Scientist: The target is the stress-response A/B barrel domain-containing protein: MIRHIVMFKFKEEAEGRSKKENIDIAKKMFMELKNEITYIFKDEVKINSEEADSSNYDLIYIADFNNIEELNKYSVHPEHLKLVSFIKNVREERACIDFEI

The starting antibody Fv, numbered sequentially along each chain, is: VH: QVQLVQSGAEVKKPGASVKVSCKAFGYTFTYYSIHWVRQAPGQGLEWVGWINMEDGVTKYAQKFQGRVTMTRDTSISTAYMELSRLRSDDTAVYYCARLRAISWLKNKGVWGQGTMVTVSS VL: DIQMTQSPSSVSASVGDRVTIACRASQDIDEYLNWYQQRPGKAPQLLIYAADDLLSGVPSRFSGSGSGTDFTLTINSLQPEDFATYYCQQWDTKITTFGGGTKLEIK

Modelled complex:
């Protein structure tokens, strides 16, 4: 099984919205993915704590897939591509790791 | 306009089966899953199950395992729910629904009009 | 399956009142909770998405809050058209669950 972890740091303002607004939109887009992407076994989306260091990444998404083939299929899924298109416009940084569990 | 249109009311005897259809209009059928939800007279909403339209993967509430089958025909944008070995407590309005809604994508949930299934001896 | 406990099962209130409806999940569901409104003889309609996101066209007197296991729907300044039954729905797992419903009656 493959665990996919991605983190984003958001711009202070983008697309006519604040950082906080864009983080909330992104979180809800990640929450929606499993409704249509049947091979996500489980996922989790979380936001950096308000009490934590503000230099940290702002949002984390964690998802489990059976194997690399399903992760690759996820990467080109229409629902994921809509999310990628949004995130590209509002993020500063992205970090990603995929590992076997 | 996004719309789900269901087949007409059915009256069945205990032990029979019923198959309800749900035809989708105004959107790309394979992009969204269809949920089936029922409501017995004067009762609350009960989730029956779900089917993904692209790959046909299904999930059913444990209560309905072994009695329900959900299918789709992508060529006519139609989902189906079949419930077998009917009993009187299966009497309900059966809805198909696209439950997904995201305000920024301008996608919102849509429900079929409901199909009354009456099971009586 | 995740159990959703909704309270109260019914409430009578006057126009202008503030009404709060509670929903509790049997396990942590983060913010994976929706609220539906169902008017008599109609299909349910989504009111609030992901605990607190008001759908377009829903009056601002409606609000949702909560995360984890405890959630509330609040109607400030109740109006006659708000007579309906309200359901919460979890979608944290692929097997979704509705609460038992809260019937709101206007005096």
């Amino acid at each position: 099984m493959i665990r996919h972890i991605v983190m984003f740091k958001f711009k202070e303002e983008a697309e006519g919205r604040s950082k906080k607004e864009n983080i909330d939109i992104a979180k809800k887009m990640f929450m929606e993915l499993k409704n249509e992407i049947t091979y996500i076994f489980k996922d989790e989306v979380k936001i950096n704590s308000e009490e934590a260091d503000s230099s940290n990444y702002d949002l984390i998404y964690i998802a489990d897939f059976n194997n690399i083939e399903e992760l690759n299929k996820y990467s080109v899924h229409p629902e994921h591509l809509k999310l990628v298109s949004f995130i590209k416009n509002v993020r500063e940084e992205r970090a990603c790791i995929d590992f076997e569990i | 306009q996004v719309q789900l249109v269901q087949s007409g009311a059915e009256v069945k005897k205990p032990g029979a089966s019923v198959k309800v259809s749900c035809k989708a209009f105004g959107y790309t059928f394979t992009y969204y899953s269809i949920h089936w939800v029922r409501q017995a007279p004067g009762q609350g909403l009960e989730w029956v199950g779900w089917i993904n339209m692209e790959d046909g993967v299904t999930k059913y509430a444990q209560k309905f395992q072994g009695r329900v089958t959900m299918t789709r025909d992508t060529s006519i944008s139609t989902a189906y729910m079949e419930l077998s070995r009917l009993r009187s407590d299966d009497t309900a309005v059966y809805y198909c629904a696209r439950l997904r809604a995201i305000s920024w994508l301008k996608n919102k949930g849509v429900w079929g009009q409901g199909t009354m299934v009456t099971v009586s001896s | 399956d995740i159990q959703m406990t909704q309270s109260p099962s019914s409430v009578s209130a006057s126009v202008g009142d503030r009404v709060t409806i509670a929903c509790r999940a049997s396990q942590d569901i983060d913010e994976y909770l929706n609220w539906y409104q169902q008017r008599p003889g109609k299909a349910p309609q989504l009111l609030i998405y992901a605990a607190d996101d008001l759908l377009s066209g829903v009056p601002s007197r409606f609000s949702g809050s909560g995360s984890g296991t405890d959630f509330t729907l609040t109607i400030n300044s109740l109006q006659p058209e708000d007579f309906a039954t309200y359901y919460c729905q979890q979608w944290d797992t692929k097997i979704t669950t509705f609460g038992g419903g809260t019937k709101l009656e206007i005096k």

Colleague: All the structures and binding effects we discuss are computed predictions, not measurements.

Scientist: What does VL K94R do?

Colleague: Predicted affinity rises, and this candidate becomes the baseline. The lysine hydrogen-bonds to the backbone of target T38 and I40. Arginine reaches the backbone of target K34, I37 and I40 and rests against K34 and T38, although VH I102 loses contact with target E32. Its branched tip probably suits this loop because it can donate hydrogen bonds to several carbonyls at once.

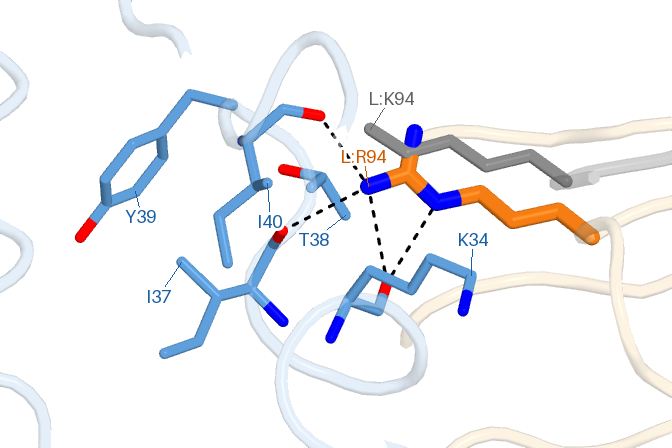
VL K94R is shown with the old side chain gray, the new one orange, and target K34, I37, T38, Y39 and I40 blue. In every panel, a dashed line is a polar contact in that particular model; only those that persist from model to model count as bonds in the text.

Scientist: How about VH V57L/VL W91Y?

Colleague: The modelled interaction gets much weaker, so neither edit stays. In the baseline, VH V57 touches target T38, and VL W91 lies against target M31 and E32. Leucine may crowd its site, or tyrosine may cover too little surface, but the candidate has no reliable structure and the edits cannot be separated.

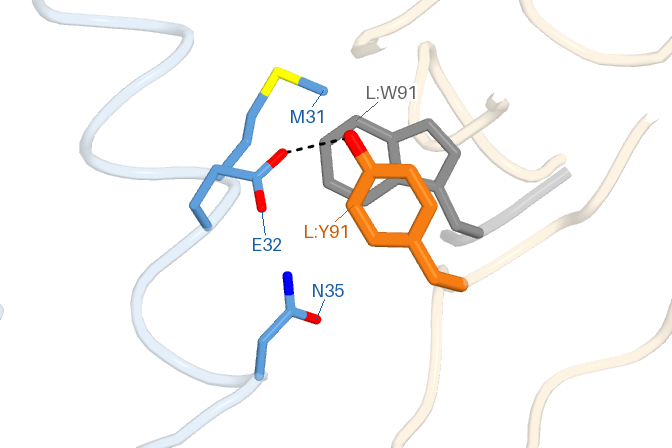
VL W91Y is shown with target M31, E32 and N35.

Scientist: And VL D53E/R94W?

Colleague: Predicted affinity falls sharply, and the baseline stands. VL D53 forms a salt bridge with target K28, which glutamate could in principle keep, whereas tryptophan cannot reproduce the hydrogen bonds of VL R94. That makes R94W the likelier cause, but the new binding geometry is uncertain and neither edit is tried alone.

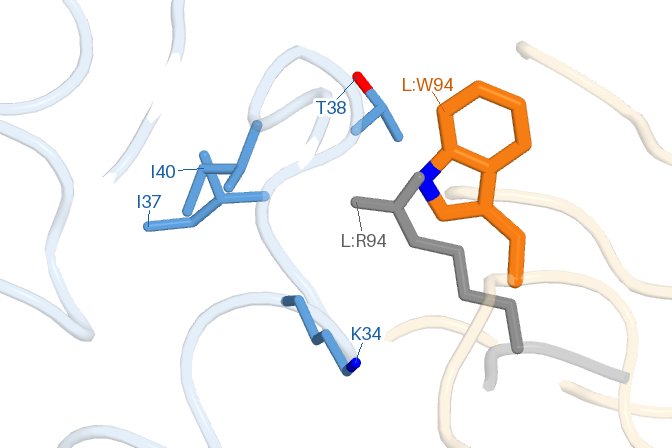
VL R94W appears beside target K34, I37, T38 and I40.

Scientist: What happens with VH S33H/VL D30T?

Colleague: This pair greatly weakens the modelled interaction and is dropped. VH S33 hydrogen-bonds to target E36, and VL D30 pairs with target K27. Histidine may be too bulky, and threonine removes a charge. Either could matter, and the new contacts cannot be placed with confidence.

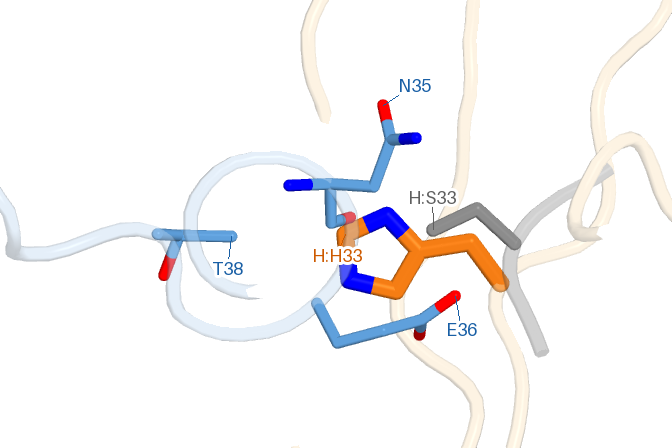
VH S33H is drawn with target N35, E36 and T38.

Scientist: What about reversing a charge with VL D92K?

Colleague: Predicted affinity rises substantially, so the edit joins the baseline. The aspartate only grazes target K34, while the new lysine hydrogen-bonds to it through its own backbone. Meanwhile VL Y32 loses its hydrogen bond to that residue. These contacts do not explain so large a gain.

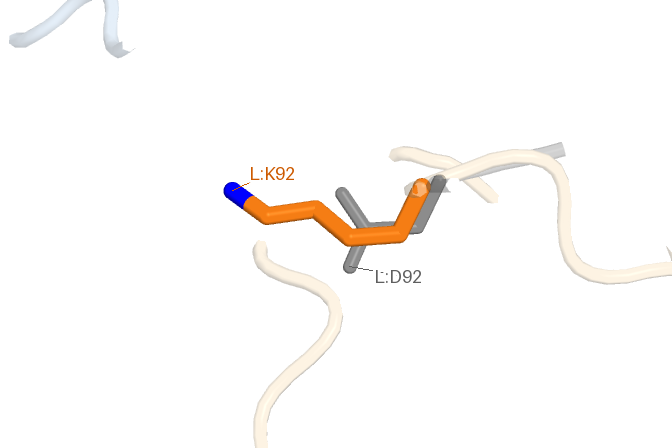
VL D92K is shown with no target residue near enough to draw.

Scientist: How does VH W104L fare?

Colleague: The modelled interaction is about as strong as before, and tryptophan stays. Its ring covers target I25 and M29, while leucine reaches only M29. A smaller hydrophobic side chain seems sufficient on this helix.

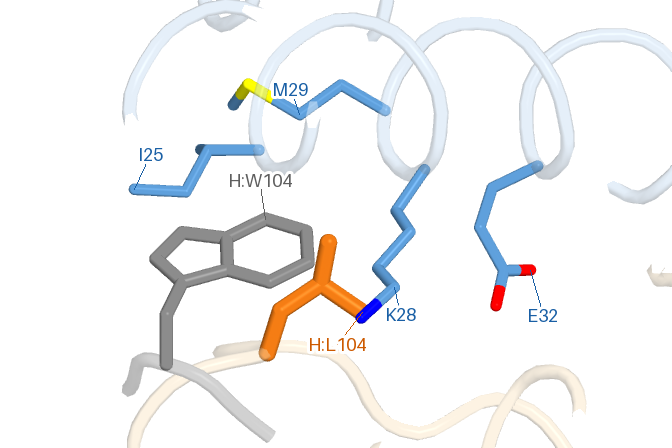
VH W104L appears with target I25, K28, M29 and E32.

Scientist: And the combination VH W104L/VL D53Y?

Colleague: Predicted affinity falls, so the baseline is unchanged. Leucine again touches only target M29. Tyrosine still lies against target K28 but cannot form the aspartate's salt bridge. VL D52 also comes near the like-charged target D24, and VH N52 loses a hydrogen bond to target E36. Since VH W104L alone is neutral, VL D53Y probably accounts for the decline, plausibly through the lost charge pair.

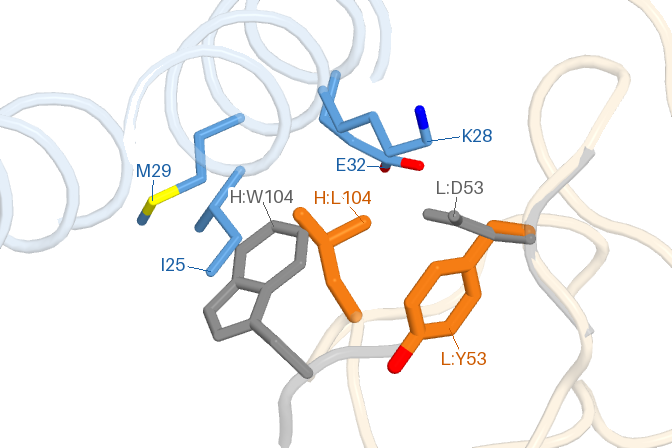
VH W104L/VL D53Y is shown with target I25, K28, M29 and E32, the old binder overlaid on the new pose.

Scientist: What does VH N52Y give?

Colleague: A much weaker modelled interaction, so it is not kept. Asparagine hydrogen-bonds to both the backbone and side chain of target E36 and touches target T38. Tyrosine keeps the backbone bond and the packing but loses the side-chain bond. VH S33 also loses its bonds to target E36, and VH D55 its packing against target T38. The ring likely disrupts a close polar network, and a new salt bridge from VH R100 to target E36 does not compensate.

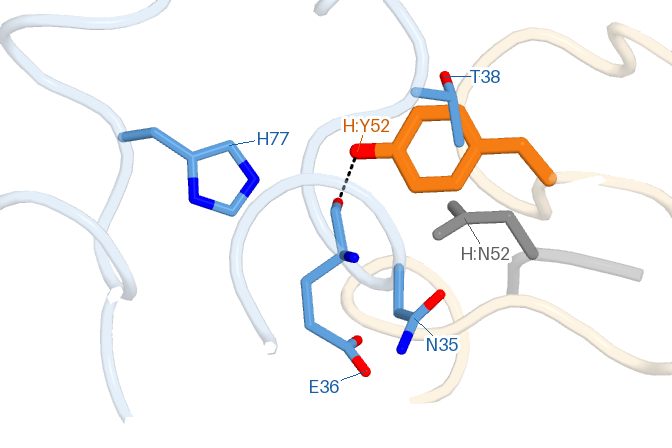
VH N52Y is drawn beside target N35, E36, T38 and H77.

Scientist: What about VH R100N?

Colleague: Predicted affinity holds about level, and arginine remains. Its salt bridge to target E79 gives way to asparagine's packing against target E32 and N35. Elsewhere, VH W104 gains contact with target F86, and VH N52 loses a hydrogen bond to target E36. The gains and losses may cancel.

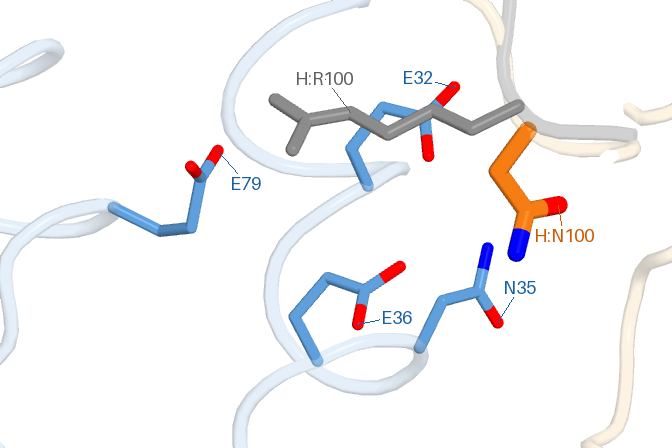
VH R100N is shown with target E32, N35, E36 and E79.

Scientist: And VH N52R?

Colleague: Predicted affinity falls steeply, so asparagine stays, with its bonds to target E36 and contact with target T38. No dependable pose emerges for arginine. Its charge might seem suited to a glutamate, but together with the tyrosine result, this suggests there is little room for a large side chain.

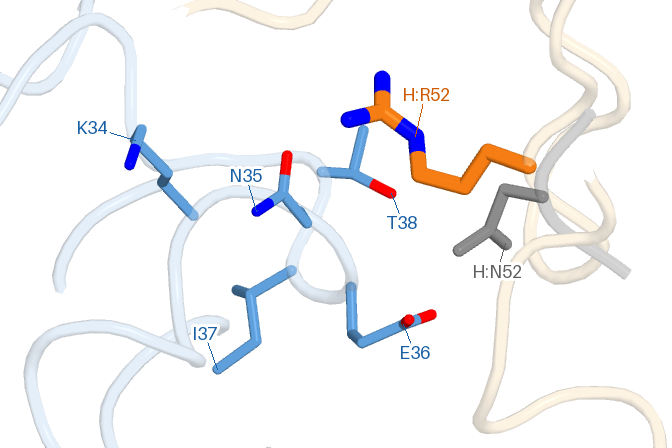
VH N52R appears with target K34 through T38.

Scientist: How does VL T93D compare with the baseline?

Colleague: The modelled interaction hardly changes, and the edit is left out. Threonine has only marginal contact with target K34, while aspartate rests against it and forms a salt bridge. However, VL K92 loses its backbone bond to that lysine, and VH N52 a bond to target E36, perhaps offsetting the new pair.

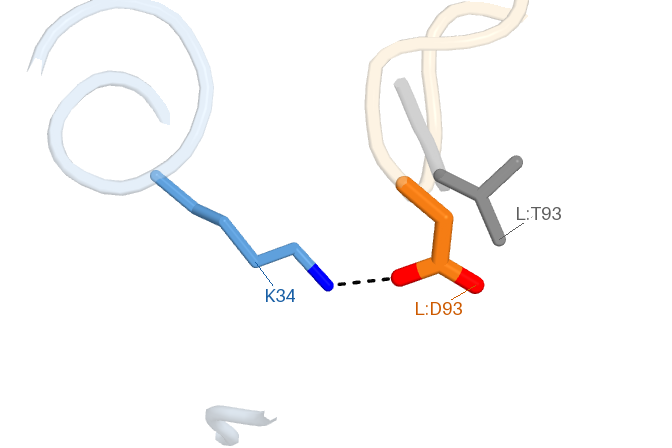
VL T93D is drawn next to target K34.

Scientist: What comes of VH I102D/G109Q?

Colleague: The modelled interaction gets stronger, and both edits enter the baseline. Neither CDR-H3 position touches the target consistently, before or after, and elsewhere VL D53 loses its packing against target K28. The contacts leave the gain unexplained. A change in loop shape or charge is possible, but neither edit can be credited individually.

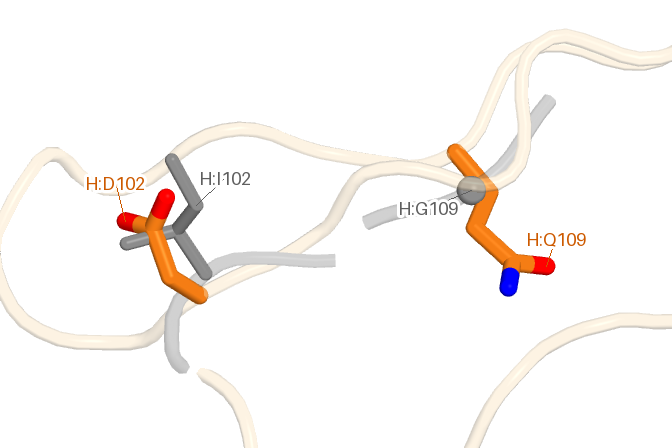
VH I102D/G109Q is shown with no target residue close enough to include.

Scientist: What does VL Y32R do?

Colleague: Predicted affinity falls, so tyrosine is retained. Both side chains lie against target M31, and arginine adds a hydrogen bond to that residue's backbone and a salt bridge to target D43. VH Y31 also gains contact with target P78. But the new positive charge sits near target K34, VL D30 loses its bridge to target K27, and VH S33 its bond to the backbone of target N35. Those costs apparently outweigh the additions.

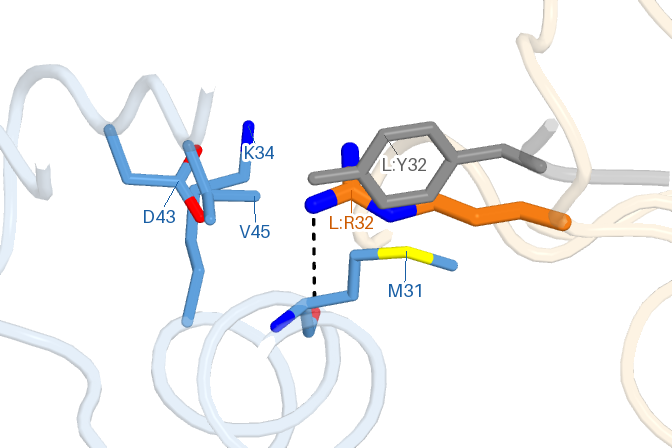
VL Y32R appears with target M31, K34, D43 and V45.

Scientist: And VH E54D?

Colleague: There is essentially no change in predicted affinity, and glutamate stays. It hydrogen-bonds to target H77, whereas the shorter aspartate makes no lasting target contact, so that bond probably contributes little.

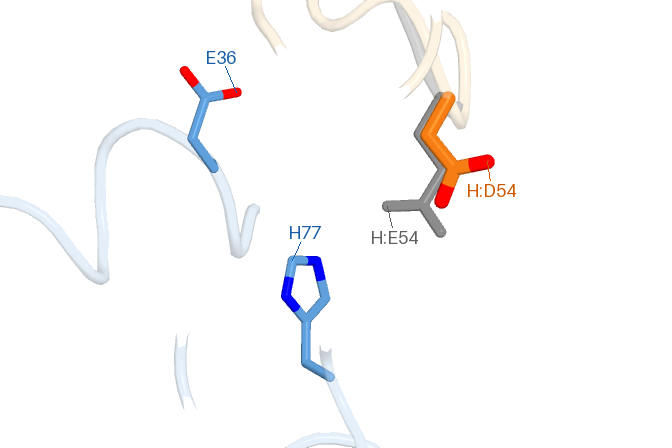
VH E54D is shown with target E36 and H77.

Scientist: How about VL D30E?

Colleague: The modelled interaction stays about the same, and aspartate is kept. It forms salt bridges with target K27 and K46, while glutamate keeps only the one to K46. VH R100 gains a bridge to target E32. Either acid seems to serve here.

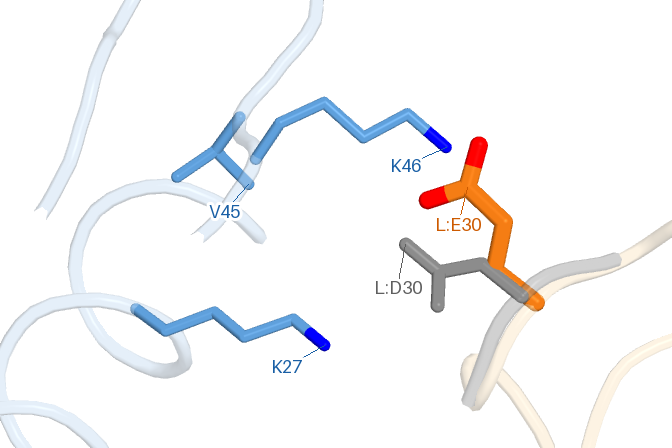
VL D30E is drawn with target K27, V45 and K46.

Scientist: Which candidate ranks best overall?

Colleague: The one carrying VH I102D/G109Q and VL D92K/K94R, with predicted affinity far above that of the starting design: VH: QVQLVQSGAEVKKPGASVKVSCKAFGYTFTYYSIHWVRQAPGQGLEWVGWINMEDGVTKYAQKFQGRVTMTRDTSISTAYMELSRLRSDDTAVYYCARLRADSWLKNKQVWGQGTMVTVSS VL: DIQMTQSPSSVSASVGDRVTIACRASQDIDEYLNWYQQRPGKAPQLLIYAADDLLSGVPSRFSGSGSGTDFTLTINSLQPEDFATYYCQQWKTRITTFGGGTKLEIK

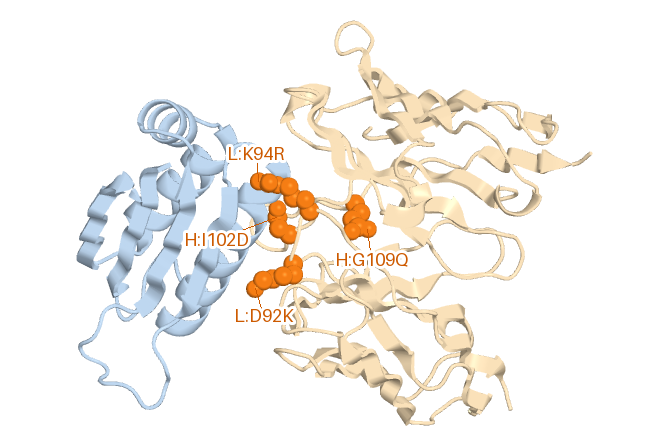
The final complex shows the target in pale blue and the binder in pale orange, with side chains that differ from the start as orange spheres.

Scientist: So what does this target want from a binder?

Colleague: The predictions favor arginine at VL 94, bonding to the backbone of target K34, I37 and I40, and a compact polar pair, VH S33 and N52, at target E36. Acids at VL 30, 31, 52 and 53 meet target K27, K28 and K46. Aromatic VL Y32 and W91 cover target M31, while VH W50 and V57 rest against target T38. VH 104 accepts either tryptophan or leucine against target M29. Lysine at VL 92 and the VH D102/Q109 pair are also favored, for reasons the contacts do not reveal.

The predictions argue against bulky residues at VH 52, arginine at VL 32 and, probably, removing the acid at VL 53. An added salt bridge does not by itself raise predicted affinity, so weigh it against the contacts it displaces.